Changing a two-helix minibinder against a DUF2833 protein

A methionine sits on a strand at one side of this binding site, its flexible, oily side chain lying between the binder's helices. It belongs to the target, a DUF2833 domain-containing protein from Hyphomicrobiales. The binder is a 67-residue minibinder.

Target sequence: MAYYRPSKYGDCKVLAPNLRYSDKKEVWASHGFRPLKALQFSFLLSQECNTIIGNKEDIIGMFGVNNMGNIGVPWMLASDGLYEPSTVRKFVKVSREWVSKTQNRYPILVNYVAKENQKTIKWLRFLGFTFTNLIENYGVNPQPFYEFIRIRS

Starting binder: MDEEEEEEIMRLAREAASNLHKFYRQAAREYDDDEDDEEFEKKMKKYAKIYKKTAKEFKKKYKKVLR

The predicted pose of the binder on its target:
């Protein structure tokens, strides 16, 4: 059964070669990072960093949140292993729980997602994020990105 | 929270996220794939220090908006 645990630095080297195309393209567009350094920098900066373990005990993703005071900046980078149906069903529930817990810590959650990353956009809508802005030329290798935000009730 | 407070909080959130992503972009520009682990670690410690200071500043800004 899929689950998550606190990340180890070495998880980055295992996940990076298997990063899904949409996430590779997104970090390149936004920051100009290749997968390994995107993961390593996110691990080292994040207030919380977790690793997703698939049904075969394989590393299939990493996610966390950056602390900007009362504002949290959540992120997730994953392999195609996250799309396995039983993993999807498990992480529908897990991701809602994690976002709710994280929202209690950060009254405001905000980040950006590539417009073409429609699967992640659907996931974010399900999690209760609203899309508040479209930036046509976002990032160092520009692509259209949506701003998304979640405000604690 | 009234509409004026919500608008200011949203502006602050955009600024916070923008500053964080600027750190990522700067790190990506300054990192050389051929650098050894010690040089990379020095740069990350420098960014972590600046990042912590920036996070404290946004915490103060947030409290002022809700005053």
């Amino acid at each position: 059964m899929a689950y998550y645990r606190p990340s180890k630095y070495g998880d980055c080297k295992v996940l990076a070669p298997n990063l899904r195309y949409s996430d590779k393209k997104e970090v390149w567009a936004s920051h100009g990072f290749r997968p390994l350094k995107a993961l390593q920098f996110s691990f080292l900066l994040s207030q919380e960093c977790n690793t997703i373990i698939g049904n075969k005990e394989d590393i299939i993703g990493m996610f966390g949140v950056n602390n900007m005071g009362n504002i949290g900046v959540p992120w997730m980078l994953a392999s195609d292993g996250l799309y396995e149906p039983s993993t999807v069903r498990k992480f529908v529930k897990v991701s809602r729980e994690w976002v709710s817990k994280t929202q209690n810590r950060y009254p405001i959650l905000v980040n950006y997602v590539a417009k073409e990353n429609q699967k992640t956009i659907k996931w974010l809508r399900f999690l209760g994020f609203t899309f508040t802005n479209l930036i046509e030329n976002y990032g160092v290798n520009p692509q259209p990105f949506y701003e998304f935000i979640r405000i604690r009730s | 929270m009234d509409e004026e407070e919500e608008e200011e909080i949203m502006r602050l959130a955009r600024e916070a996220a923008s500053n964080l992503h600027k750190f990522y972009r700067q790190a990506a520009r300054e990192y050389d794939d051929d650098e050894d682990d010690e040089e990379f670690e020095k740069k990350m410690k420098k960014y972590a220090k600046i990042y912590k200071k920036t996070a404290k500043e946004f915490k103060k800004k947030y409290k002022k908006v809700l005053r």

Every structure and outcome here comes from computer prediction of the interface, not from measurement. Each mutant makes one change to the parent, the best design up to that point.

1. Problem: Is the mutant with Ala55 to Met, in the second helix, a better binder than the parent? Solution: No, it is predicted to be poorer. Both side chains touch target Met68, but binder Tyr51 now loses Met68 and its hydrogen bond to the target's Asn67 backbone. Although binder Tyr62 gains contacts, the longer side chain probably crowds a close fit.

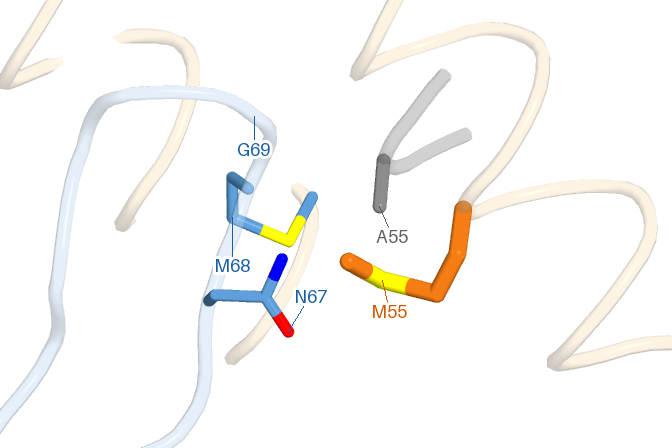
Ala55 to Met beside target Asn67, Met68 and Gly69, with the old side chain gray, the new one orange and the target's residues blue. Here and below, any dashes link polar atoms that lie close in one sampled model; the text goes by what most predictions agree on, which may be fewer bonds.

2. Problem: Would the binder bind better or worse after Ala16 to Leu, in the first helix? Solution: Worse, the prediction says. Leucine meets target Met68 and Ile71, as alanine does, while binder Ala13 loses target Val110. The added bulk may prop the helix away from the strands.

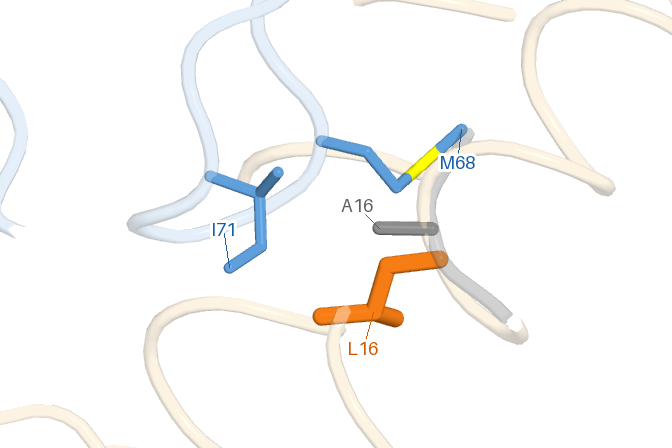
Ala16 to Leu with target Met68 and Ile71.

3. Problem: Briefly, what does Met44 to Lys, in the second helix, do to binding? Solution: It impairs predicted binding. Methionine lies against target Phe41 and Leu44, whereas lysine keeps only Leu44. Binder His21 and Tyr24 also switch hydrogen-bond partners. A positive charge may be unwelcome beside this target helix, which already carries Lys37.

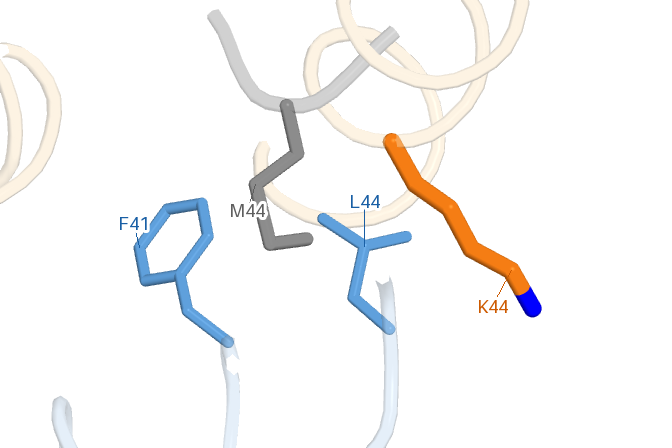
Met44 to Lys with target Phe41 and Leu44.

4. Problem: Agree or disagree that Glu30 to Asp, in the first helix, makes a better binder? Solution: Disagree; the two are predicted to be about equal. Neither side chain makes lasting contact with the target, and the negative charge is preserved, so the interface presumably notices little.

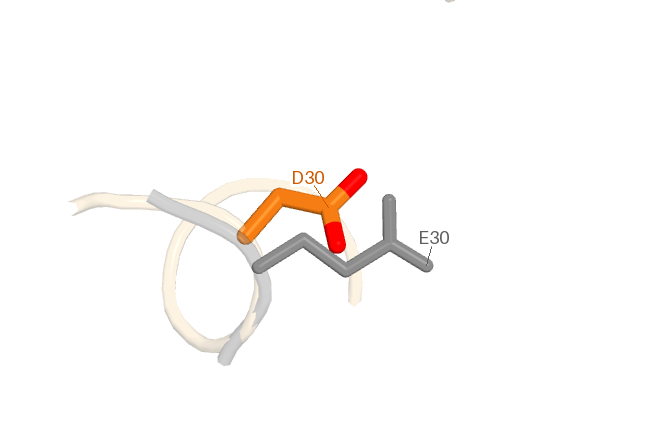
Glu30 to Asp, with no target residue near enough to draw.

5. Problem: Does the mutant with Met44 to Glu bind more tightly than the parent? Solution: No, predicted binding is essentially unchanged. Like lysine, glutamate keeps target Leu44 and gives up Phe41, though here binder Tyr31 picks Phe41 up. Losing that contact at position 44 therefore need not be costly. Charge may separate the two mutants, but the contacts do not settle it.

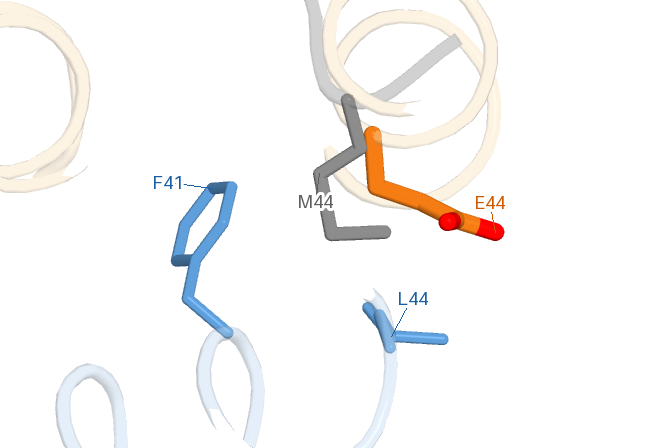
Met44 to Glu with target Phe41 and Leu44.

6. Problem: How does predicted affinity respond to Ala28 to Trp, in the first helix? Solution: It falls sharply. Tryptophan still touches target Phe33, but binder Tyr24 loses target Phe41 and trades its hydrogen bond to Ser42 for one to Asn66. Binder Arg25 also lets go of the target's Ser30 backbone. The large ring seems to displace its neighbors.

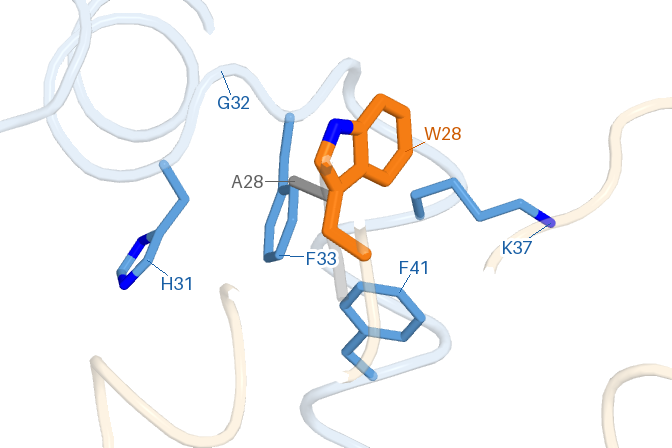
Ala28 to Trp with target His31, Gly32, Phe33, Lys37 and Phe41.

7. Problem: Does Arg14 to Tyr, in the first helix, give a better binder than the parent? Solution: No, a far poorer one is predicted. Arginine rests against target Glu147 and forms a salt bridge with it, which neutral tyrosine cannot do. The mutant cannot be placed reliably on the target, so the lost charge pair is a likely cause but remains an inference.

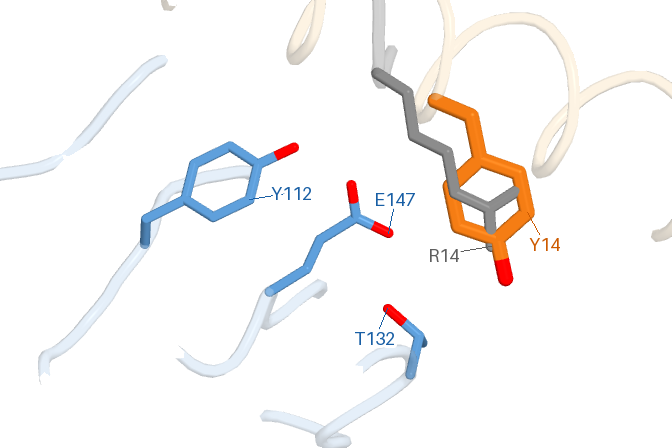
Arg14 to Tyr with target Tyr112, Thr132 and Glu147.

8. Problem: Would binding be better or worse after Phe23 to Glu, in the first helix? Solution: Better, as modelled. Phenylalanine only grazes target Phe41, and glutamate merely brushes Phe41 and Leu45. The gains lie elsewhere: binder Met10 reaches target Ile151, Tyr51 reaches Asn66, and Thr54 reaches Met68. The binder may settle differently without the ring, though local contacts do not explain the result. This mutant becomes the parent.

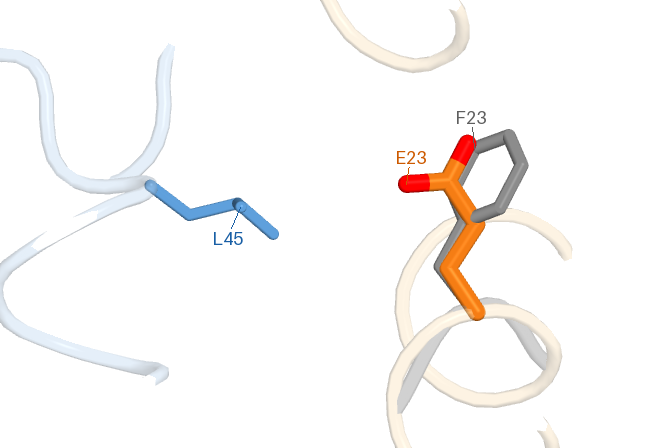
Phe23 to Glu with target Leu45.

9. Problem: In brief, how does Phe40 to Tyr, in the second helix, affect binding? Solution: It severely impairs predicted binding. The parent's ring lies against target Lys37 and Gln40, while the mutant yields no trustworthy arrangement with the target. Tyrosine adds only a hydroxyl, which may lack room or a hydrogen-bond partner here.

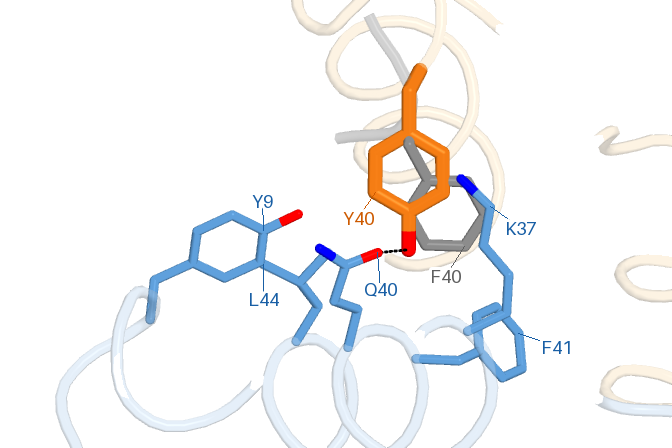
Phe40 to Tyr with target Tyr9, Lys37, Gln40, Phe41 and Leu44.

10. Problem: Agree or disagree that Ala16 to Leu improves the parent that carries Glu23? Solution: Disagree; it is predicted to bind far worse. Alanine sits against target Met68 and Ile71, and with leucine the binder's position becomes uncertain. A loss in both backgrounds strengthens the inference that space here is tight.

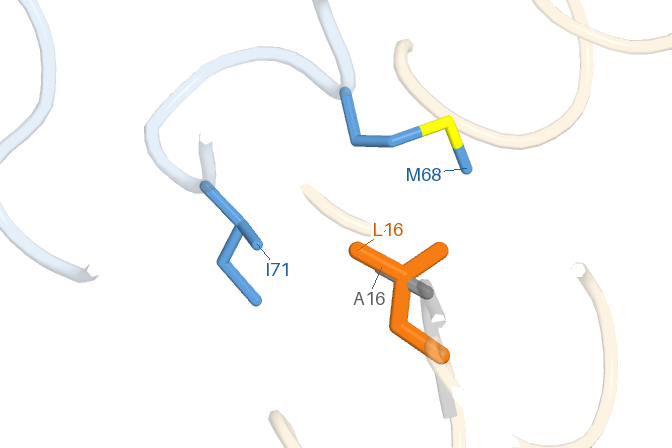
Ala16 to Leu in the Glu23 background, with target Met68 and Ile71.

11. Problem: Does the mutant with Ala55 to Leu bind the target more tightly? Solution: No, predicted binding is much weaker. Alanine touches target Met68, but no dependable complex emerges for leucine. Methionine also costs something here, so the obstacle is probably size, since both replacements are hydrophobic.

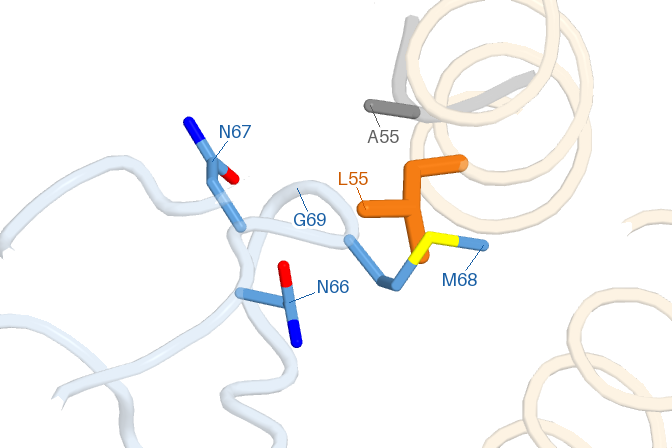
Ala55 to Leu, overlaid on the parent's pose, with target Asn66, Asn67, Met68 and Gly69.

12. Problem: What happens to predicted affinity with Arg14 to Met? Solution: It drops steeply. Methionine is long and flexible like arginine but cannot form the salt bridge to target Glu147, and the prediction finds no convincing placement. Together with the tyrosine mutant, this suggests that the positive charge matters.

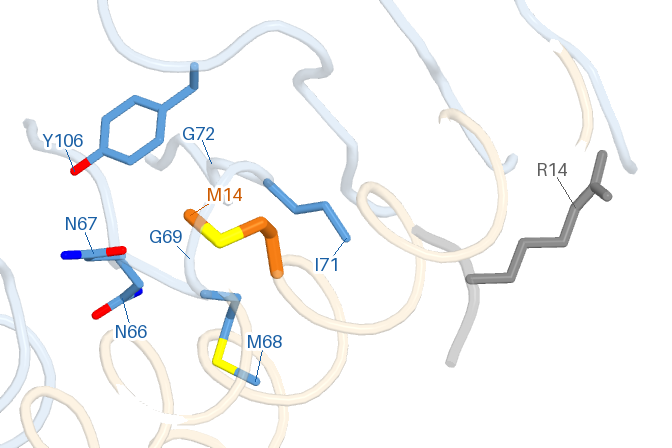
Arg14 to Met, overlaid on the parent's pose, with target Asn66, Asn67, Met68, Gly69, Ile71, Gly72 and Tyr106.

13. Problem: Is the mutant with His21 to Asp, in the first helix, the better binder? Solution: No, it is predicted to be poorer. Histidine hydrogen-bonds to target His31 and Asn111 and leans against His31 and Tyr112. Aspartate bonds to His31 and Tyr138 but loses Asn111 and the ring contacts, while binder Glu6 and Met10 lose target Ile151. Hydrogen bonding alone apparently cannot replace the ring's fit.

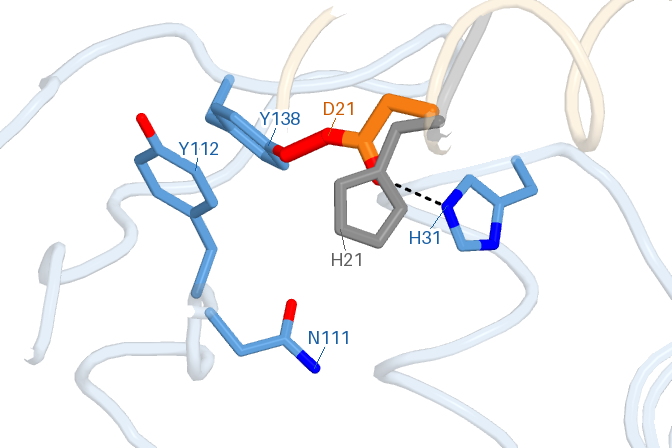
His21 to Asp with target His31, Asn111, Tyr112 and Tyr138.

14. Problem: Would the binder fare better or worse after Tyr51 to Met, in the second helix? Solution: Better, by prediction. Tyrosine touches target Leu45, Asn66, Asn67 and Met68 and hydrogen-bonds to the Asn67 backbone. Methionine keeps only Leu45 and Met68, while binder Ala55 gains target Asn67 and Ala27 gains Phe33. A flexible nonpolar chain may fit here well enough to outweigh the lost bond. This mutant becomes the parent, retaining Glu23.

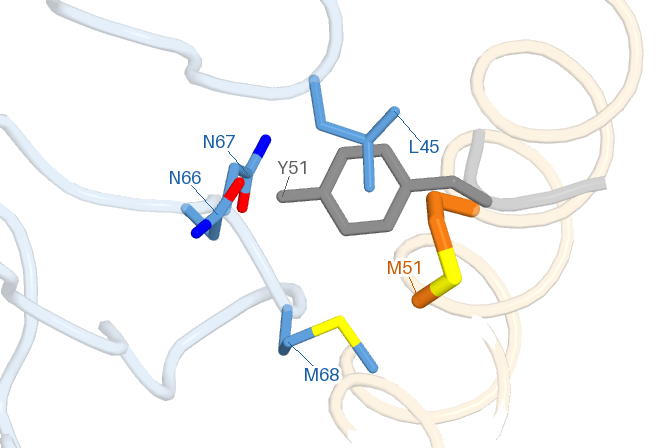
Tyr51 to Met with target Leu45, Asn66, Asn67 and Met68.

15. Problem: Briefly, what does Ala13 to Gly, in the first helix, do to binding? Solution: It has no clear predicted effect. Alanine's methyl group rests on target Ile71 and Val110, which glycine scarcely reaches. Binder Phe58 gains Ile71 and may compensate. The parent keeps alanine.

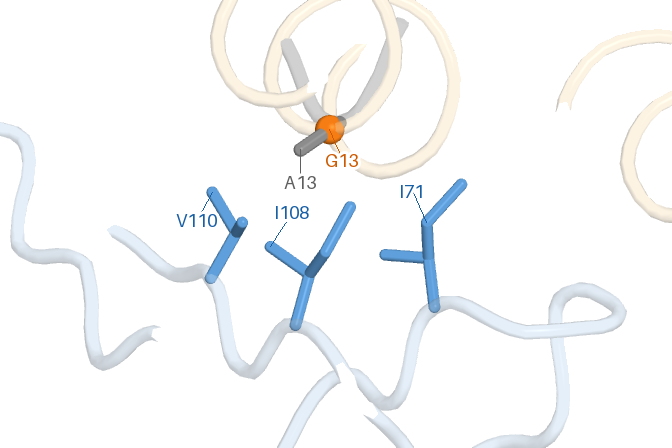
Ala13 to Gly with target Ile71, Ile108 and Val110.

16. Problem: Agree or disagree that Lys59 to Glu, in the second helix, makes a better binder? Solution: Disagree; predicted binding is about equal. Both side chains only skim target Gly69 and Asn70, uncharged loop residues, which probably explains why reversing the charge matters so little. The parent keeps lysine.

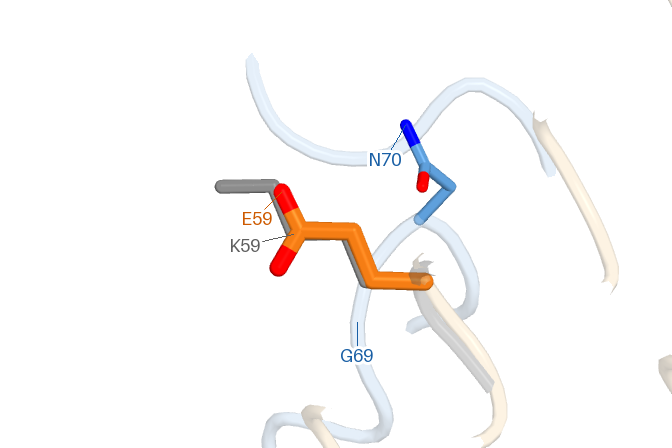
Lys59 to Glu with target Gly69 and Asn70.

The best design overall carries Phe23 to Glu and Tyr51 to Met. It is predicted to bind better than the starting design, and its interface is modelled with confidence.

Final binder: MDEEEEEEIMRLAREAASNLHKEYRQAAREYDDDEDDEEFEKKMKKYAKIMKKTAKEFKKKYKKVLR

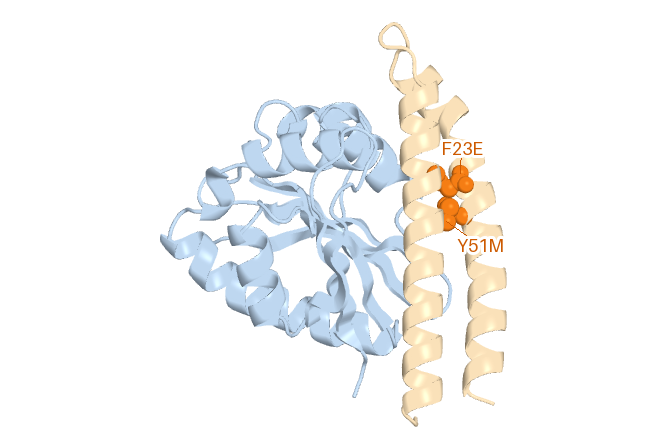
The whole final complex, with the target pale blue, the binder pale orange, and the side chains that differ from the start as orange spheres.

For this target, the predictions favor a binder with arginine at position 14 to pair with target Glu147, histidine at 21 among target His31, Asn111 and Tyr112, and phenylalanine at 40 against the helix bearing target Lys37. They favor small side chains at binder positions 16 and 55, around target Met68, and at 28, against target Phe33. Methionine is preferred to tyrosine at 51, and glutamate to phenylalanine at 23. Binder Tyr24 and Arg25 also make extensive contacts, but their importance is untested.

The tolerated changes are glycine at binder position 13, aspartate at 30, and glutamate at 44 or 59. The predictions argue against bulk at 16, 28 or 55, losing the charge at 14, aspartate at 21, a hydroxyl on the ring at 40, and lysine at 44.